Student: The target is the bacterial DNA starvation/stationary phase protection protein Dps: MTRATVKSSVPNVAVRTSTPSALNETSRERIVAALNERLAEGIDLHSQVKVAHWNVKGPGFPTLHPLFETFATALAQWNDELAERAVILGGTACGTTRIAARTSRLAELPLEVQRDVELAELLIARFDAFSEGLRDTRLMAEESGDIDTADLLTGILQQHEKHGWFLRATLGV

The starting binder is: RPMSKLTPEERQEYLEEIEEMYEEMQESFEDYPEYYGVDPDSPEYKEARAYAEESVARLLRIVAQ

Co-folded model of the target and the binder:
Amino acid sequence: MTRATVKSSVPNVAVRTSTPSALNETSRERIVAALNERLAEGIDLHSQVKVAHWNVKGPGFPTLHPLFETFATALAQWNDELAERAVILGGTACGTTRIAARTSRLAELPLEVQRDVELAELLIARFDAFSEGLRDTRLMAEESGDIDTADLLTGILQQHEKHGWFLRATLGV
Amino acid sequence: RPMSKLTPEERQEYLEEIEEMYEEMQESFEDYPEYYGVDPDSPEYKEARAYAEESVARLLRIVAQ
């Protein structure tokens, strides 16, 4: 764990000969890196949702057990979309579990929390963190002129926010 | 972004999803006594039913706004 070799993340900028129709290389590299950060969080969240699906206890079980499976299925699809967009932009999809563990900013899911309400509250916090990362990447894509990535992320956000809303309903106000 | 006002099209889509969620819960309740040993006449089962019905009711109230 190195504090600051202080490699500025700003590369030494070189003027490149490029086609006039392409997203510039620096923007593309930034978007690919951000998509891989979201992919890591999506893989992590998918795993946490599956763990919740397996372990949930209490009167909410028949409600939350199938709902968590629905959320996991959606995350698996979104992970595929995030990964493939990174590849389409010329990058590499960096989605192994060890990479996700090192990269995800989501808090670890405490395995001893299995009570329906408490577990749902923990997942809500992680849903919100994932949404925030998706919004940050969407803003970066918009500012770079990559509207196709921004549109992709908007679609994911709309569905993910709907799932968070469903989850909140199971808690009551 | 929390949306408290839905377009008519969004409202219909959300209602359809709530109905699908409710159907999946009903399937879960078919499995609950058999796979998990919960007697359908027990207080535990009734509490689980109440939880599911209240969850759906909250969603329906929000969509009705």

Every structure and outcome here is computed, with no laboratory measurement behind it.

Would Ile18Phe+Arg58Pro be predicted to mature affinity?

Tutor: No, predicted affinity erodes sharply, and no reliable complex emerges. In the parent, Ile18 on helix 1 touches the target's Phe166, while Arg58 on helix 2 hydrogen-bonds to the target's Ala169 backbone. Proline could both remove that bond and distort the helix, though phenylalanine's bulk may also matter.

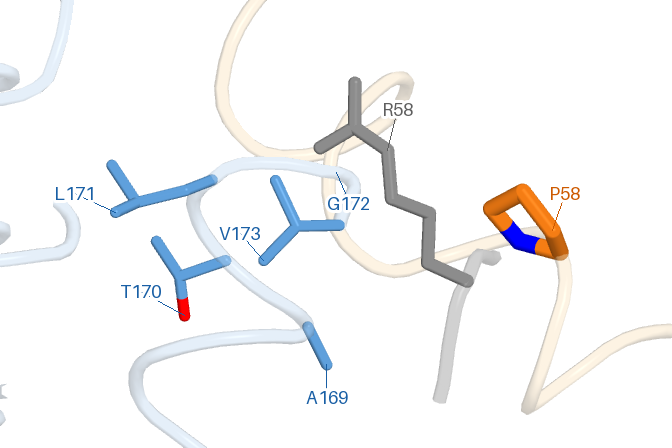
Arg58Pro beside target residues Ala169 to Val173, with the old side chain gray, the new one orange and the target's residues blue. The close-ups each come from a single predicted structure, whose polar contacts are dashed; the description keeps to bonds found in a majority of the models.

Student: Would Ile62Glu give a stronger or weaker binder?

Tutor: Stronger, in the prediction. Ile62, late in helix 2, only rests against the target's Trp165. Glutamate keeps that contact and adds a hydrogen bond, plausibly to the indole NH. This variant becomes the parent.

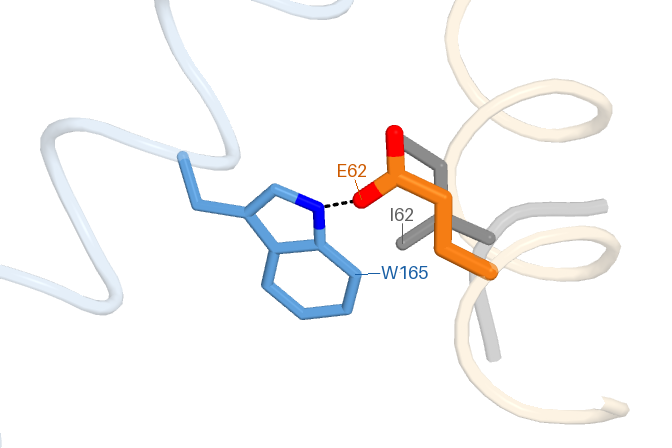
Ile62Glu beside the target's Trp165.

Student: Where does Ser55Gly+Glu62Ala stand relative to the parent?

Tutor: Far behind in predicted binding. Alanine still touches the target's Trp165 but cannot hydrogen-bond to it. Glycine, midway along helix 2, nearly loses serine's contact with the target's Thr170 and may loosen the helix. Either could be responsible.

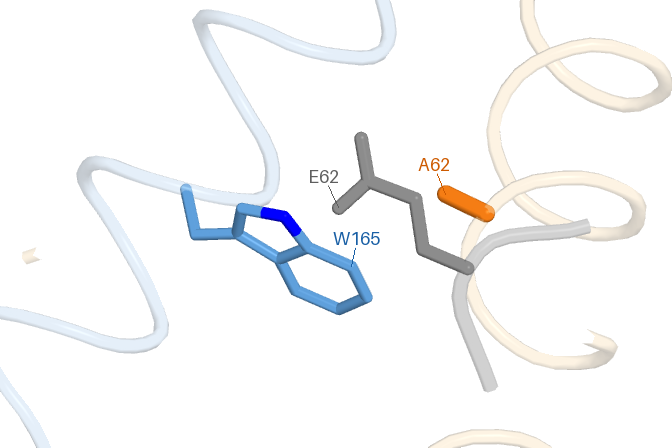
Glu62Ala beside the target's Trp165.

Student: Does binding survive Tyr35Leu+Ala48Ile intact?

Tutor: No, predicted binding weakens drastically, leaving no trustworthy placement. The parent's loop residue Tyr35 lies against the target's Phe61, and Ala48 on helix 2 fits against the target's Pro59 and Pro62. Leucine gives up an aromatic pairing, while isoleucine may crowd the prolines.

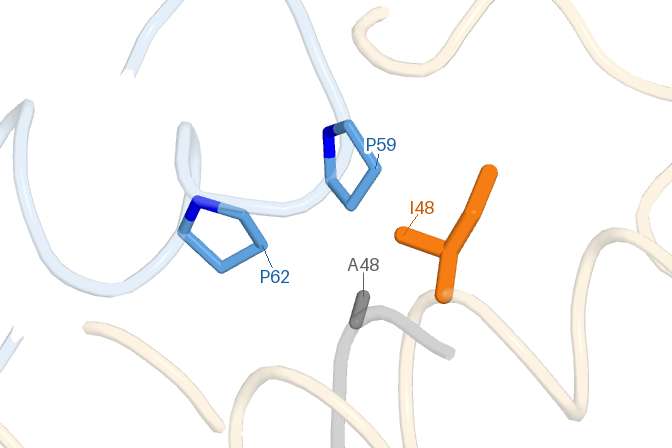
Ala48Ile beside the target's Pro59 and Pro62.

Student: Would Glu13Arg+Glu17Tyr count as affinity-maturing?

Tutor: No, computed affinity falls steeply, and the binding mode becomes uncertain. Both helix 1 glutamates form salt bridges with the target's Lys162. Removing them and putting a positive charge nearby probably turns attraction into repulsion.

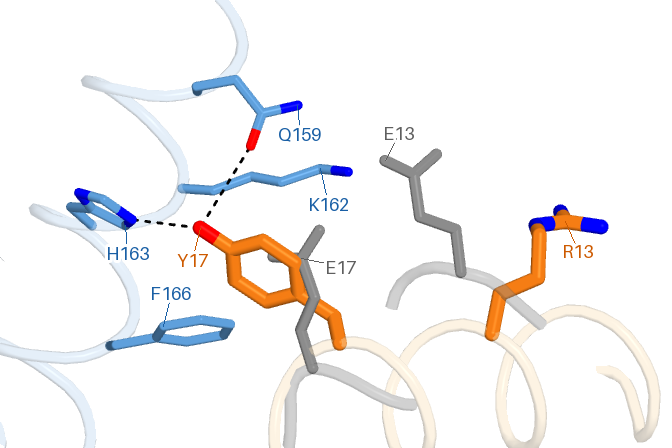
Glu13Arg+Glu17Tyr near the target's Gln159, Lys162, His163 and Phe166.

Student: Would you call Tyr14Ala+Ala48Ile stronger or weaker?

Tutor: Much weaker, by prediction, with no dependable arrangement. Tyr14 on helix 1 covers the target's Lys162 and Trp165, which alanine probably cannot reach. Ala48Ile has now appeared in two such variants, making crowding a suspect, although it is never tested alone.

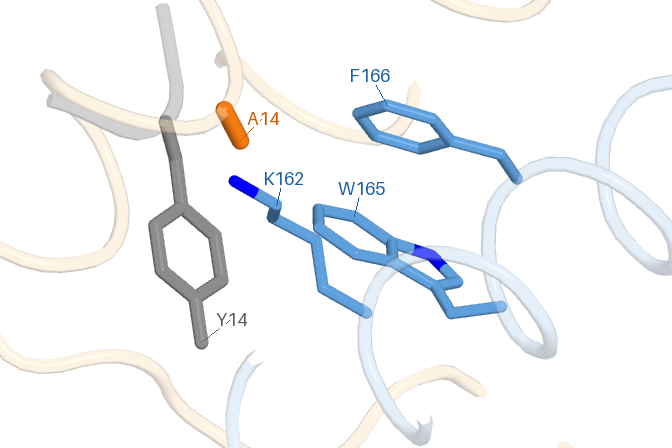
Tyr14Ala beside the target's Lys162, Trp165 and Phe166.

Student: How does Glu17Asn+Leu59Phe compare with the parent?

Tutor: It is predicted to trail far behind, without a convincing complex. Neutral asparagine cannot keep Glu17's salt bridge to the target's Lys162. Leu59 on helix 2 nestles among the target's Trp165, Phe166 and Ala169, where a rigid ring may not fit.

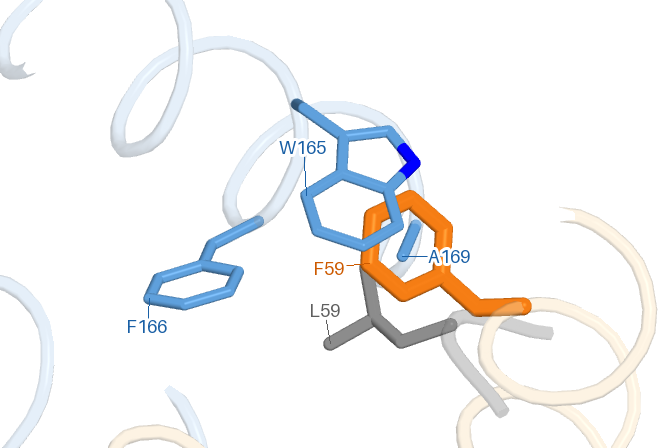
Leu59Phe, overlaid on the parent's pose, beside the target's Trp165, Phe166 and Ala169.

Student: Does binding hold up under Ser28Thr+Tyr51Phe?

Tutor: Yes, and it is predicted to improve. On helix 1, Thr28 keeps serine's contacts with the target's Pro62 and Pro66 but drops the hydrogen bond to the Pro62 backbone. On helix 2, Phe51 stays against the target's Pro59, Gly60 and Thr63 and reaches Val117.

Tyrosine's bond to the target's Thr170 backbone disappears, and the binder's Ser55 and Arg58 now bond there instead. Nonpolar packing may suit these positions, though neither substitution is isolated. Both carry forward.

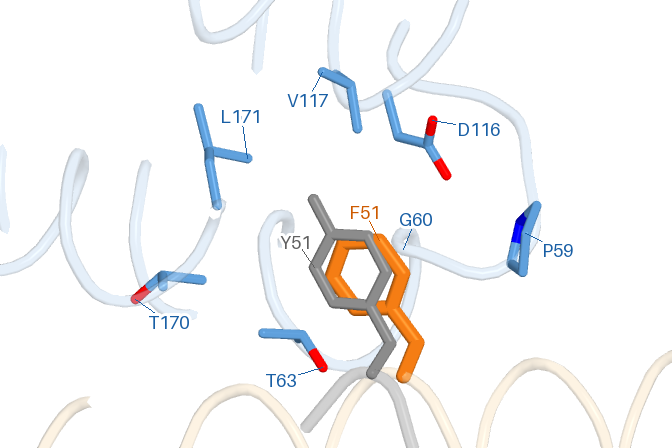
Tyr51Phe among the target's Pro59, Gly60, Thr63, Val117 and Thr170.

Student: Would Met25Tyr+Phe51Ile mature affinity?

Tutor: No, modelled affinity erodes. Tyr25 on helix 1 retains methionine's contact with the target's Thr63 and adds Pro66. However, Ile51 no longer reaches the target's Thr63 or Val117, and the binder's Ser55 and Arg58 lose their bonds to the target's Thr170. The ring at 51 may fill this space better.

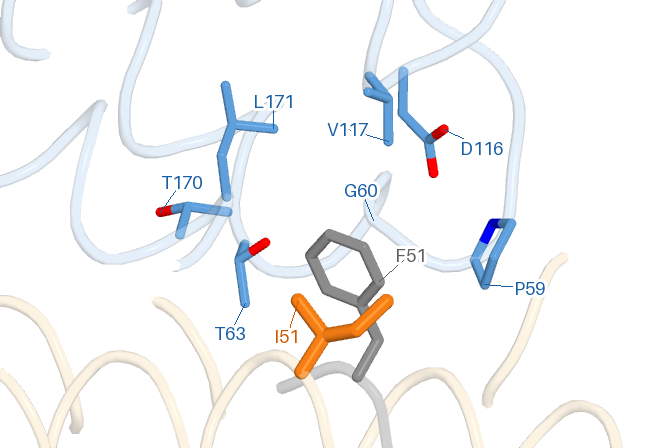
Phe51Ile among the target's Pro59, Gly60, Thr63 and Val117.

Student: Is Glu47Asp+Arg58Lys a stronger or weaker binder?

Tutor: Weaker, as predicted here, although both helix 2 charges are preserved. The shorter aspartate only grazes the target's Pro59, which glutamate rests on. Lysine still touches the target's Ala169 and Gly172 but loses arginine's Leu171 contact and its bond to the Thr170 backbone. Reach and shape seem to matter beyond charge.

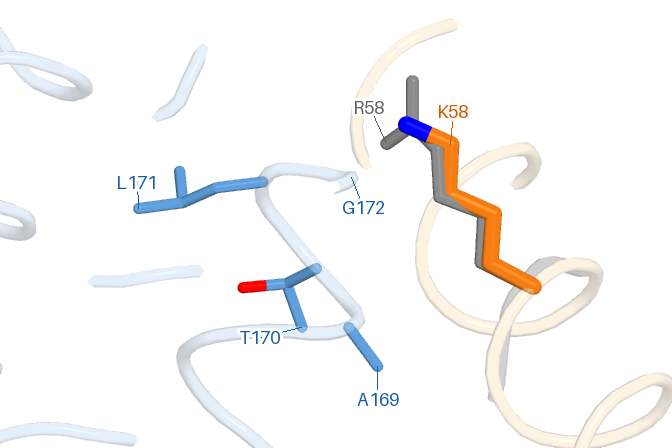
Arg58Lys beside the target's Ala169, Thr170, Leu171 and Gly172.

Student: Where does Ser55Asp stand against the parent?

Tutor: Far behind, computationally, with no credible docking. Ser55 sits against the target's Thr170 and hydrogen-bonds to its backbone. Aspartate probably forces a larger, charged group into a tight spot near a carbonyl oxygen.

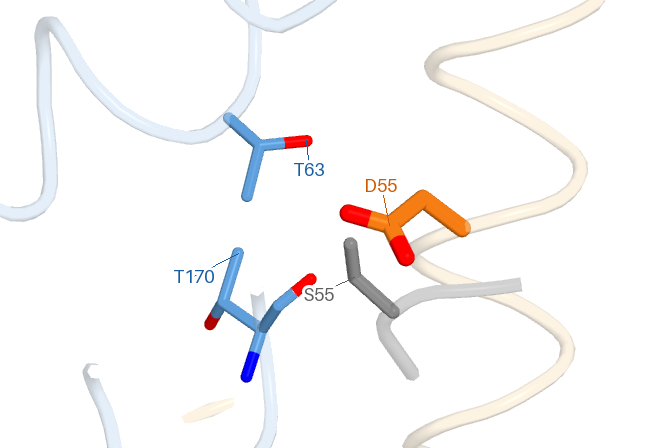
Ser55Asp beside the target's Thr63 and Thr170.

Student: Does binding survive Leu6Tyr+Tyr14Ile?

Tutor: Yes, predicted binding is about unchanged. Leu6, in the opening loop, has no lasting target contact, and tyrosine merely brushes the target's Trp165. Ile14 keeps contact with that tryptophan and trades the target's Lys162 for Phe166, suggesting that a ring is optional at 14. The parent stays.

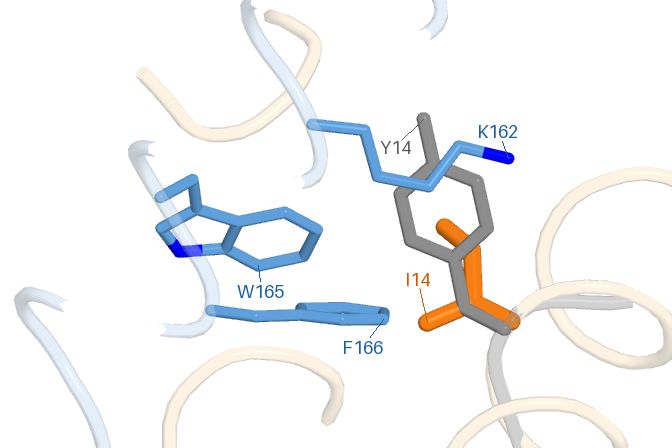
Tyr14Ile beside the target's Lys162, Trp165 and Phe166.

Student: Would Arg1Met be an affinity-maturing change?

Tutor: No, predicted affinity stays flat. The terminal arginine only skims the target's Trp165 and Arg168, and methionine makes no persistent contact, so little seems at stake. It is not kept.

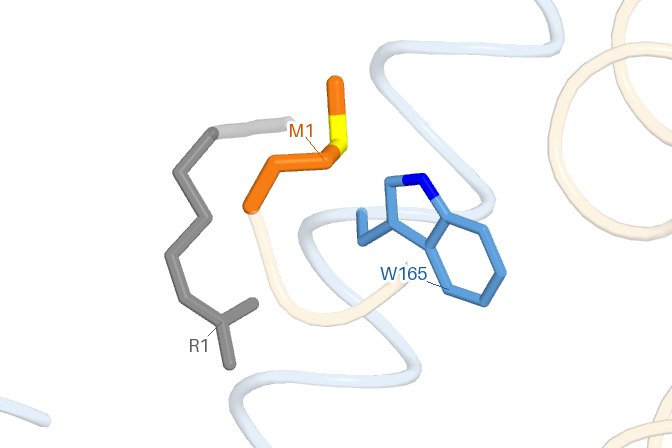
Arg1Met near the target's Trp165, with the parent overlaid on the variant's pose.

Student: Would Tyr32Trp bind more strongly or more weakly?

Tutor: Neither; the prediction is comparable. In the loop between the helices, either ring lies against the target's Phe61 and Pro62. The larger one finds no new partner, and the parent keeps tyrosine.

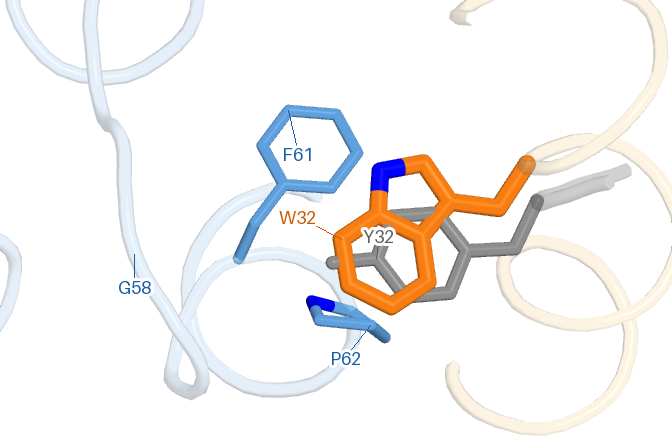
Tyr32Trp near the target's Gly58, Phe61 and Pro62.

Student: Where does Ser55Ala place?

Tutor: Level with the parent in predicted binding, so serine stays. Alanine loses the hydrogen bond but still sits against the target's Thr170. A small side chain that fits apparently matters more than the hydroxyl.

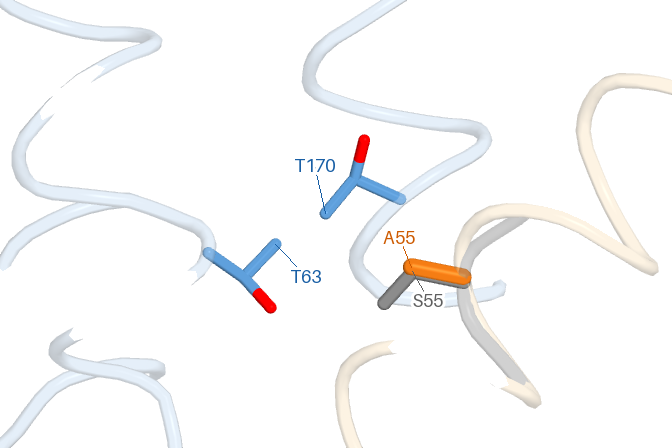
Ser55Ala beside the target's Thr63 and Thr170.

Student: Does binding come through Ile18Val+Ala52Ile intact?

Tutor: Yes, and the prediction improves. Ile18 hardly reaches the target's Phe166 in this parent, whereas Val18 settles against it. On helix 2, Ala52 only grazes the target's Thr63, while Ile52 presses on Pro62.

The binder's Met25 also gains the target's Pro62, although the binder's Glu24 loses its bond to the target's Thr70. Fuller coverage of the proline is a plausible explanation, but the substitutions cannot be separated. Both enter the parent.

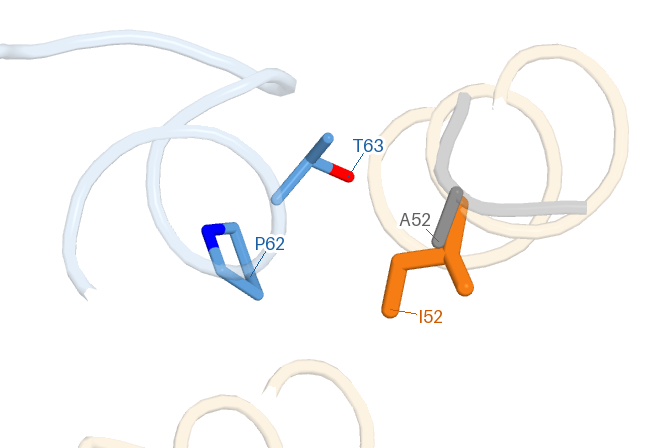
Ala52Ile beside the target's Pro62 and Thr63.

Student: Would Tyr14Leu+Ser55His mature affinity?

Tutor: No, predicted affinity erodes. Leu14 keeps tyrosine's contacts with the target's Lys162, Trp165 and Phe166. His55 adds the target's Thr63 and Ala169 and bonds to the Phe166 backbone instead of Thr170. Meanwhile, the binder's Val18, Tyr35 and Tyr36 lose contacts. Histidine's bulk may shift the fit, though leucine could contribute.

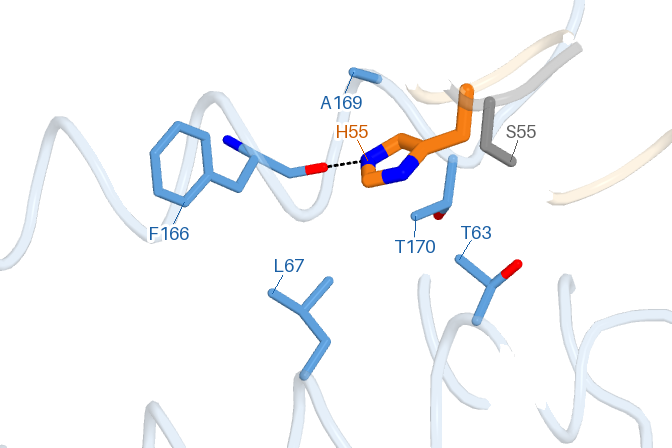
Ser55His among the target's Thr63, Leu67, Phe166, Ala169 and Thr170.

Student: Which design is best overall?

Tutor: The one carrying Ile18Val+Ser28Thr+Tyr51Phe+Ala52Ile+Ile62Glu, which has a confidently modelled interface and is predicted to bind far better than the start: RPMSKLTPEERQEYLEEVEEMYEEMQETFEDYPEYYGVDPDSPEYKEARAFIEESVARLLREVAQ

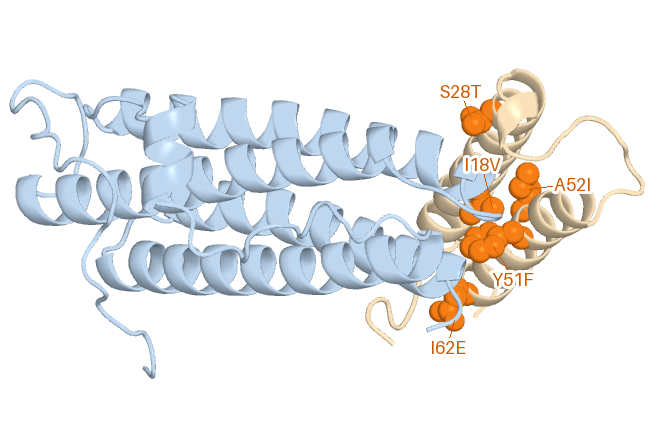
The final complex, with the target pale blue, the binder pale orange and side chains that differ from the start as orange spheres.

Student: What does this target want from a binder?

Tutor: The predictions favor close nonpolar coverage of two patches. Around the target's Pro59, Phe61, Pro62 and Thr63, the binder supplies Met25, Thr28, Phe29, Phe51, Ile52 and aromatic loop residues at 32, 35 and 36. Around the target's Trp165 and Phe166, it supplies a sizeable hydrophobic residue at 14, plus Val18, Met21 and Leu59.

They also favor well-placed polar partners: Glu62 for the target's Trp165, Glu17 for its Lys162, and Arg58 for its Ala169 and Thr170 backbone. Binder position 55 suits serine or alanine, and aspartate there is clearly disfavored.

Evidence from paired substitutions is less certain, but it argues against bulk at binder positions 48, 55 and 59, glycine or proline within helix 2, losing the ring at 51, and removing the acids that face the target's Lys162.